# Swaps in a minibinder against an Acidimicrobiales restriction endonuclease

The target was a restriction endonuclease from an Acidimicrobiales bacterium, possibly just one domain of it.

Target sequence: MSLDDALSRRFAEITEEIHGLYSAADDEEWSSSPFGWIKTKASRTVDAIGEKLVSAWCDDLGLDVVRTGDTEADRLVEGHRVEIKFSTRWQNGEYRFQQIRDQRYDFLFALGLSPSSVHGWMIPKSVLLEHVIGQMGQHTGAGAADTDWLAVVPGEEPPWLRACGGSLGDVTVILETLRRPVRD

Starting binder: MLRIEVEPKNYSDAFLQLNAILKKYRSERVKEQIREKLQEIAKSGNKKKSVILEIEDEDIEEAEQ

In silico complex, binder last:
């Protein structure tokens, strides 16, 4: 820190004392996380990072991943139309995947990042239509008009979501079952 | 060996049921069977089929660890 006089340096000390009043254990956990840098980005940038992470992970697994060329799904993964949603863990321990709509995709991939763990669910659209989309009379707590969303505490998923993934390892083996023959 | 039979309604139902089995019996043998069955269902144009997975004793023992 390069401050040019004694009063500015003292003011900086006072600022750090006040920072301590607003610091939480959650902030410390994120600051030592390999994923912590993502938390410092604007919401639109965070969404784009999530899309790149899922795409890069699928590519690293040897799956065919390309853009769809439309706004109804983010990627084609092994020929399936995939919508990507991304959440970092909220202070209450939940992931919250927002703006889930009835659009033209086959699967929704929900990526969750905690300070020291990664979670993922590869969710067929039919499952979302049954449990998430159109459930306005049975709110999951979202107050935003015309949006559906999914809140989940990892490890406490309902059975229908647990079947789609869980830990990074769980969803990775699930993703690998979608691989097509090389000469398809 | 354990034989597990499912009667999926469609591709999405097959995906869910077969991958639930894979989560319990995590092996390359089971994963490859599931991959092949999903490709067969995709090629058959939604015709529902009885699907049988064969879980070897080695994979059963590993899952019990």

Every structure here is a computed model, and every binding outcome is a prediction from those models rather than a measurement.

## Round 1: R35L and Q39D

Against the starting design, the first baseline, the predicted outcome for R35L with Q39D was a large loss. On binder helix 2, R35 had rested against target T177 and R179 and hydrogen-bonded to the R179 backbone, while Q39 had met target R180 and P181. The variant could not be placed reliably. Leucine's side chain cannot make that hydrogen bond and aspartate has less reach than glutamine, so either swap could have been responsible.

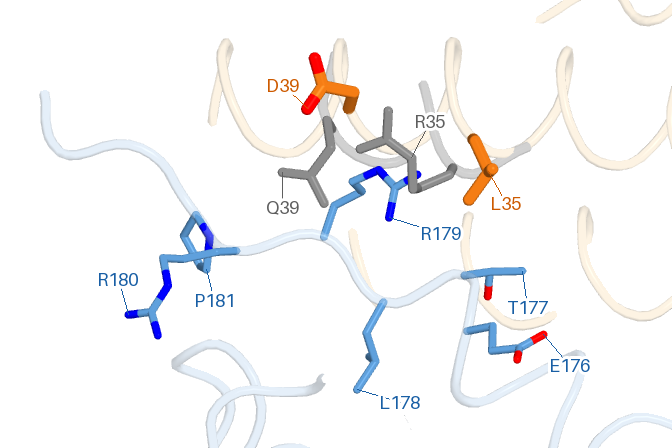
R35L and Q39D beside target E176 through P181, with old side chains in gray, new ones in orange and target residues in blue. Only one of the repeated predictions is pictured each time, with dashes for its possible hydrogen bonds; only those that persist from model to model count as bonds in the text.

## Round 2: F15L and K31L

F15L with K31L appeared to impair predicted binding severely. Binder F15, on helix 1, had occupied a hydrophobic patch formed by target F107, M122, P124, I174 and L178. Binder K31, on helix 2, had made a salt bridge with target E176. No trustworthy binding mode emerged. Less hydrophobic coverage and a missing charge were both plausible causes.

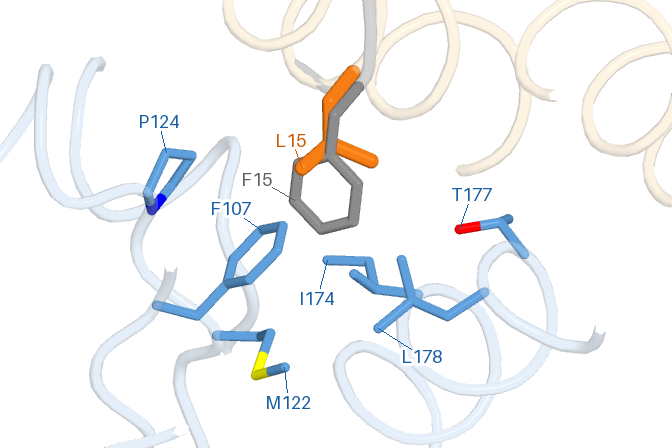
F15L among target F107, M122, P124, I174 and L178.

## Round 3: I34V and E64Q

For I34V with E64Q, the prediction was favorable, and this design became the baseline. On binder helix 2, valine sat against target T177 just as isoleucine had, despite being a carbon smaller. Binder position 64, on helix 3, lost its negative charge but had no consistent contact with the target before or after. The contacts did not explain the gain, and neither swap could be credited alone.

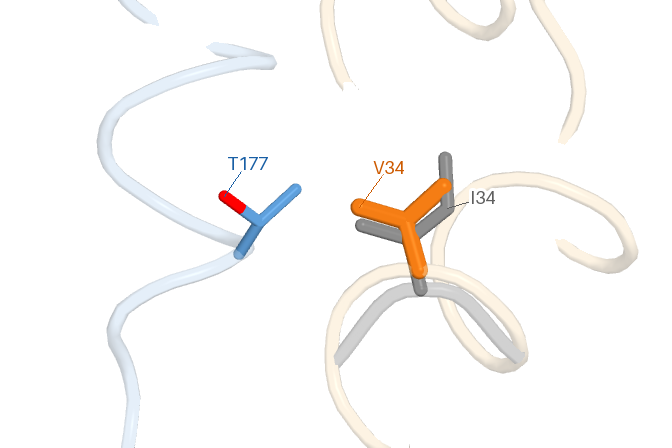
I34V next to target T177.

## Round 4: K23Y

Compared with the new baseline, K23Y gave a large loss in predicted binding. The lysine, on binder helix 1, had hydrogen-bonded to the backbone of target R162 and G165 and formed a salt bridge with D170. Tyrosine lay against R162 and D170 without any of those polar interactions, and binder S12 lost touch with target P124. A flexible, positively charged side chain probably suited this acidic spot much better than a bulky neutral ring.

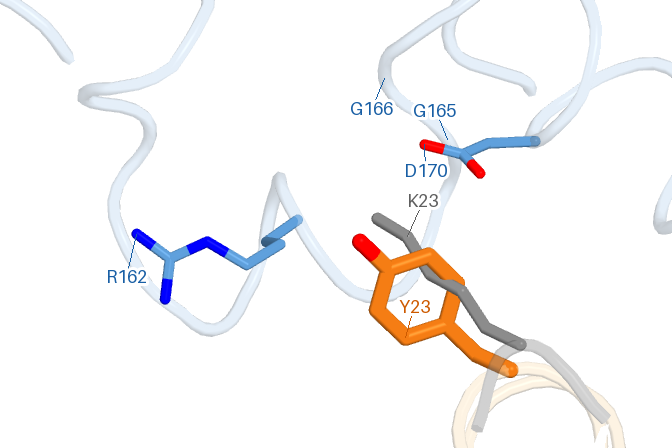
K23Y with target R162, G165, G166 and D170.

## Round 5: F15A and R35N

In the models, F15A with R35N weakened binding sharply and left no dependable placement. Alanine removed the ring that had covered the target's hydrophobic patch around F107 and M122, while asparagine shortened the side chain that had lain along target T177 and R179. Both binder helices probably lost packing, though the share due to each swap was unknown.

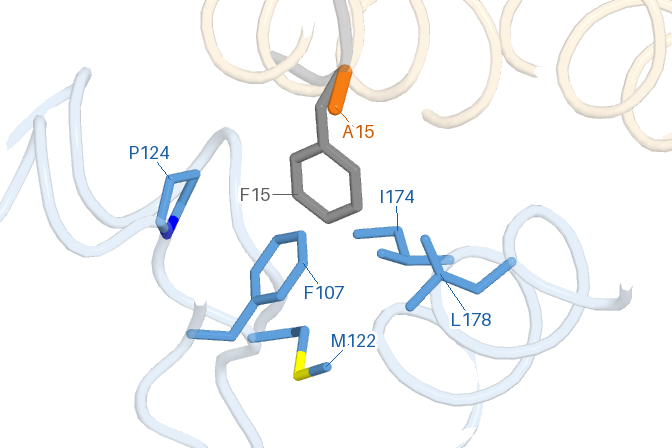
F15A laid onto the earlier design's pose, with target F107, M122, P124, I174 and L178.

## Round 6: Y11N and F15W

The computed verdict on Y11N with F15W was strongly unfavorable. Binder Y11, on helix 1, had leaned on target H80, a turn away from where F15 met the hydrophobic patch. The variant's position on the target was uncertain. Tryptophan may have been too large for the patch, or asparagine too small to replace the tyrosine ring.

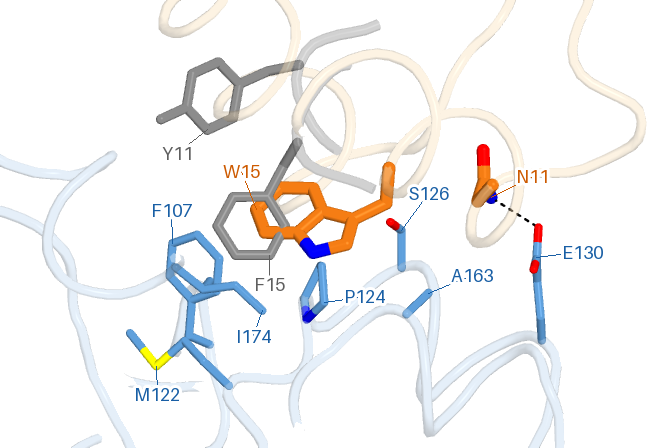
F15W and Y11N near target F107, M122, P124, S126 and I174.

## Round 7: L38Q

The predicted result for L38Q was a loss relative to the baseline. The leucine, on binder helix 2, had only grazed target T177, and glutamine made a hydrogen bond to it. Over on helix 1, however, Y11 lost target H80, F15 lost target L178, and L16 traded target P124 for A163. The new hydrogen bond apparently did not make up for the disturbed packing.

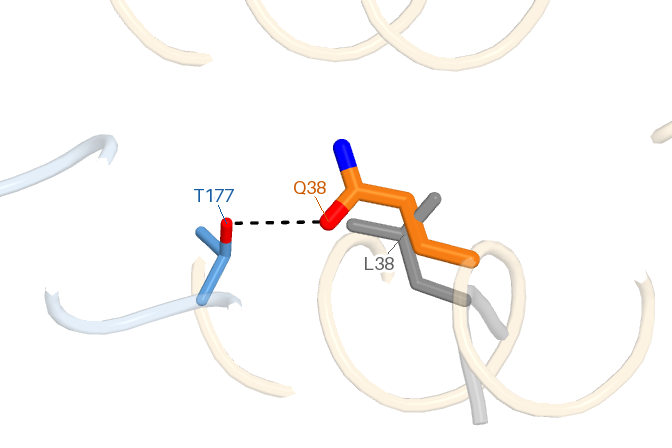
L38Q beside target T177.

## Round 8: N19L

N19L appeared to do heavy damage to predicted binding. The asparagine, on binder helix 1, had sat against target I174 and hydrogen-bonded to T177. With leucine, modelling gave no convincing complex. The two side chains are similar in size, so leaving T177 without its polar partner was a likely cost, although leucine's different shape may also have fitted poorly.

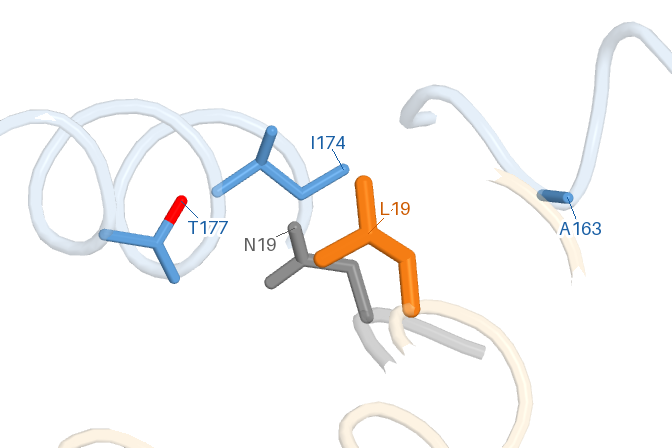
N19L with target A163, I174 and T177.

## Round 9: Q39L

Q39L came out roughly neutral for predicted binding, and the baseline kept its glutamine. That helix 2 residue had touched target R180 and P181, whereas leucine touched only P181. This suggested that neither the amide nor the R180 contact was essential. It did not clear Q39D in round 1, since a short acid is a very different replacement.

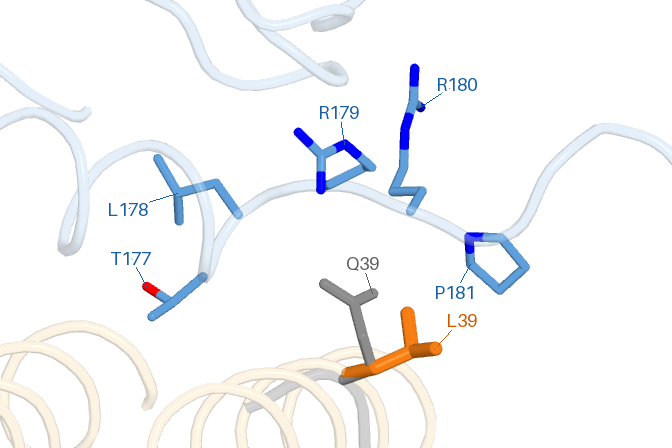
Q39L alongside target T177 through P181.

## Round 10: R26K and R35Y

Set against the baseline, R26K with R35Y was a large predicted loss. R26, in the loop between binder helices 1 and 2, had formed a salt bridge with target D170 and rested on V173. Binder R35 had lain along target T177 and R179. The variant had no reliable pose to inspect. Lysine kept the charge but not arginine's reach, and tyrosine put a rigid ring in place of a flexible cation, so either might have spoiled the fit.

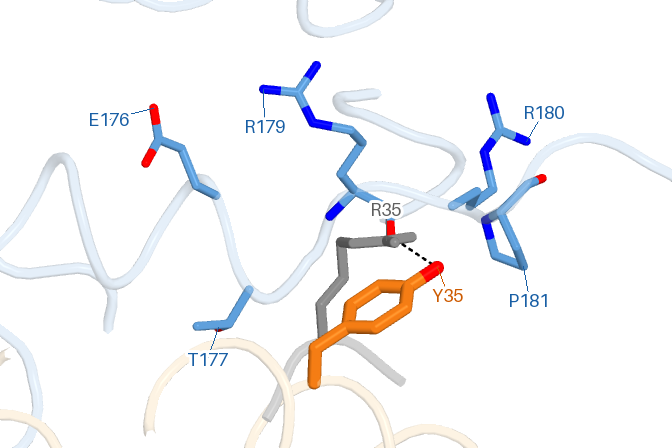
R35Y near target E176, T177, R179, R180 and P181.

## Round 11: L16S and K31R

L16S with K31R was predicted to impair binding badly, and the binder's placement became unreliable. Binder L16, on helix 1, had made hydrophobic contact with target P124 and V127, which a small polar serine would struggle to replace. K31R retained the positive charge that had paired with target E176. It looked like the milder change on paper, but this round could not separate the two.

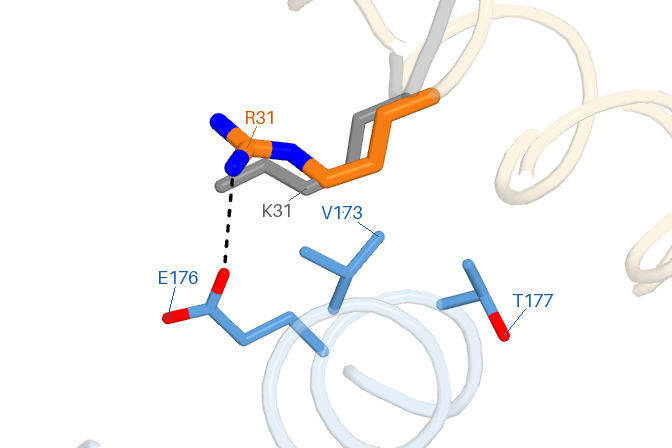
K31R beside target V173, E176 and T177.

## Round 12: L16G

For L16G, the prediction was unfavorable. Glycine lost target V127 and only brushed P124, and binder S12 and F15 also came away from P124. New contacts appeared, from binder Y11 to target L178 and from binder N19 and L38 to target T177, but did not compensate. Leucine probably helped seat helix 1 against P124, and glycine may also have made that helix less stable.

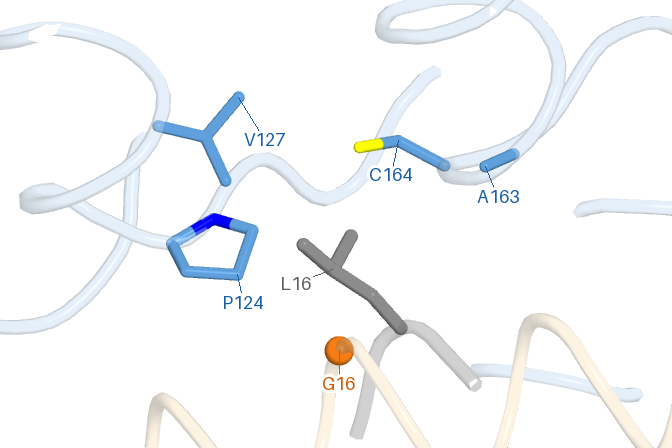
L16G with target P124, V127, A163 and C164.

## Round 13: K23N and K31I

The modelled outcome for K23N with K31I was a loss against the baseline. Asparagine only skimmed target R162 and D170, giving up lysine's salt bridge and backbone hydrogen bonds. Isoleucine lay against target V173 and E176 with no charge to offer, although binder R35 picked up a salt bridge and a backbone hydrogen bond to E176. Binder Y11, F15 and L16 lost target H80, M122 and P124, respectively.

The drop was smaller than for K23Y, perhaps because asparagine was easier to accommodate or because R35 partly made up the difference.

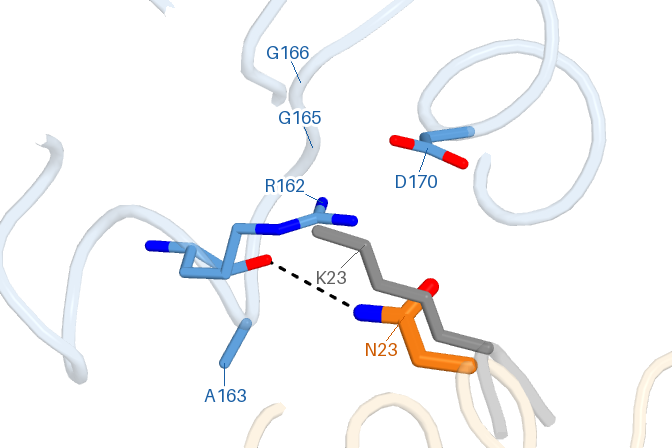
K23N near target R162, A163, G165, G166 and D170.

## Round 14: K31R

K31R alone appeared to weaken predicted binding greatly. Arginine kept both the packing and the salt bridge with target E176, but brought its positive charge close to target R179. Repulsion was a reasonable explanation, consistent with the milder loss when uncharged isoleucine sat here in round 13. This seemingly conservative swap could therefore have accounted for much of the loss in round 11.

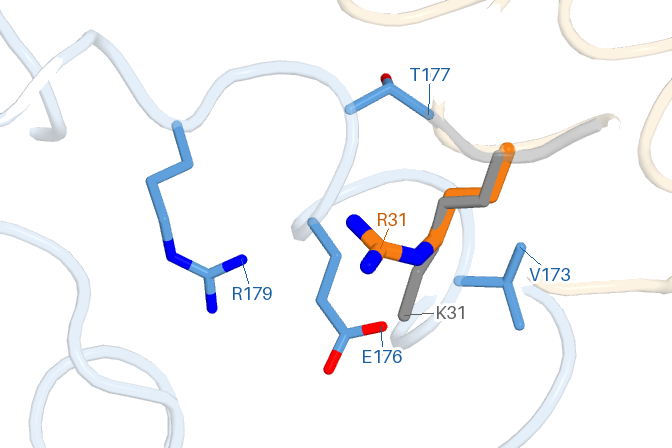
K31R with target V173, E176, T177 and R179.

## Round 15: R26K and R35D

R26K with R35D was computed to be strongly unfavorable, with no credible docked arrangement. Lysine may have reached target D170 less well, while aspartate replaced the long side chain along target T177 and R179 with a short acid not far from E176. Every variant that replaced binder R35 had fared far worse, but each carried a second swap, so the case for that arginine remained circumstantial.

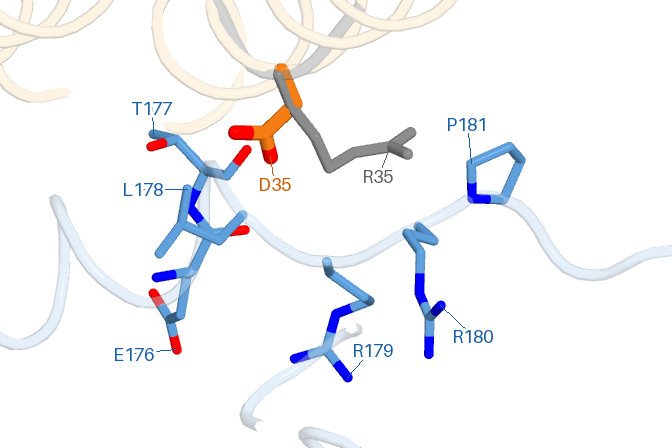
R35D laid onto the earlier design's pose, beside target E176 through P181.

## Round 16: S12D

The predicted outcome for S12D was a gain, and it joined I34V and E64Q in the baseline. The serine, on binder helix 1, had touched target P124 and hydrogen-bonded to S126. Aspartate kept both interactions and also packed against S126. That target residue lies near the start of a helix, where a negative charge is often welcome, which may have added to the benefit of a closer fit.

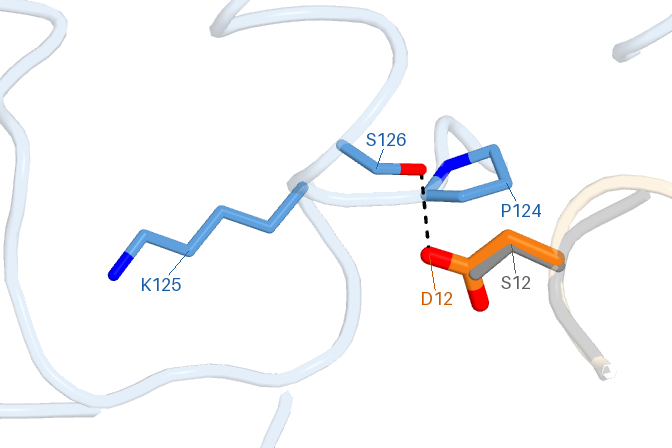
S12D next to target P124, K125 and S126.

## Round 17: L16T and N19V

L16T with N19V appeared to impair predicted binding relative to the updated baseline. Threonine made only glancing contact with target P124, V127, A163 and C164, where leucine had packed against the first two. Valine stayed on target I174 but lost the hydrogen bond to T177. Binder D12 gained a hydrogen bond to the target S126 backbone and binder K23 reached target I174, without rescuing the design. Both new residues are beta-branched, so helix 1 may also have lost stability.

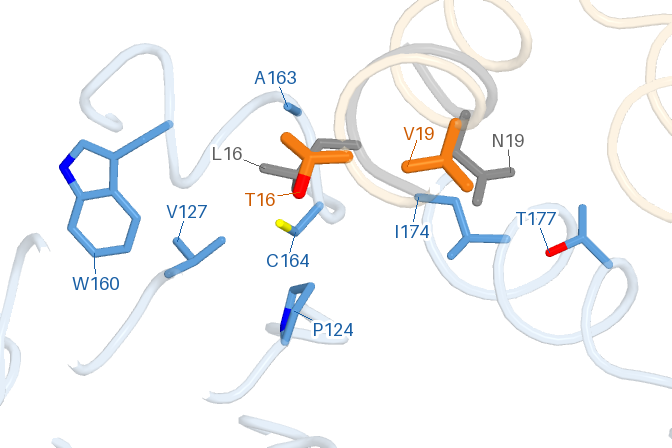
L16T and N19V among target P124, V127, A163, C164, I174 and T177.

## Round 18: N10D and A42E

For N10D with A42E, the prediction was unfavorable. Binder position 10, in a loop, made no lasting target contact with either side chain. On helix 2, glutamate hydrogen-bonded to target H80, where alanine had had no regular partner, and binder D12 added a bond to the target S126 backbone. However, binder L16 lost target P124 and binder N19 lost its hydrogen bond to target T177. As in round 7, a new polar contact may have come at the expense of helix 1's fit.

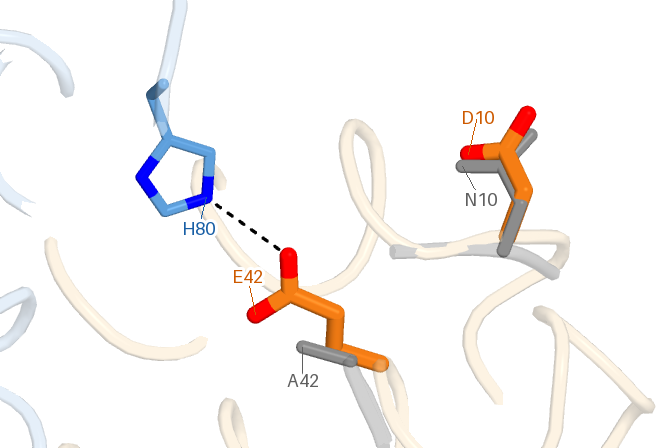
A42E and N10D with target H80.

## The final design and what this target wants

The best design came from round 16 and carried S12D, I34V and E64Q. Its predicted binding was far better than the starting design's, and its interface was modelled with confidence.

Final binder: MLRIEVEPKNYDDAFLQLNAILKKYRSERVKEQVREKLQEIAKSGNKKKSVILEIEDEDIEEAQQ

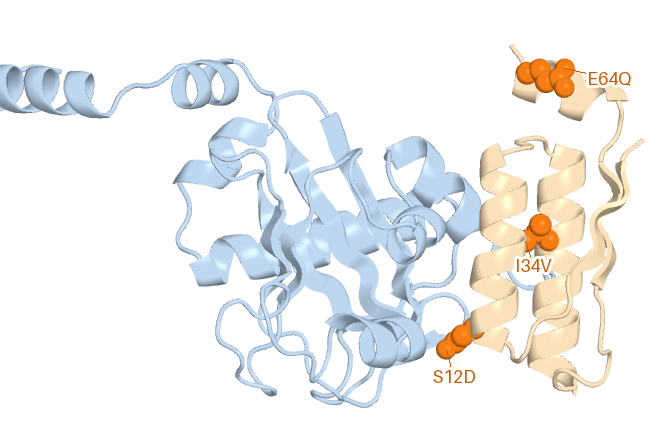
The whole final complex, with the target in pale blue, the binder in pale orange and the S12D, I34V and E64Q side chains as orange spheres.

The predictions favored a helix 1 that covered the target's hydrophobic surface, with binder F15 in the patch around target F107, M122 and I174, and binder L16 on target P124 and V127. Binder Y11 and L22 flanked them, on target H80 and V173. F15 and Y11 were only changed alongside other swaps, and L22 was never tested.

Around that core, the models preferred specific polar side chains on the binder: aspartate at 12 for target S126, asparagine at 19 for T177, lysine at 23 for D170 and the nearby backbone, and lysine rather than arginine at 31 for E176. Binder R26 and R35 also looked worth keeping, on the evidence of paired swaps. Position 39 tolerated leucine, and V34 and Q64 were supported only as a pair.

The predictions argued against stripping the side chain from binder position 16, making 19 hydrophobic, putting tyrosine at 23, or moving the charge at 31 toward target R179. They also disfavored new hydrogen bonds from helix 2 when those came with lost packing on helix 1.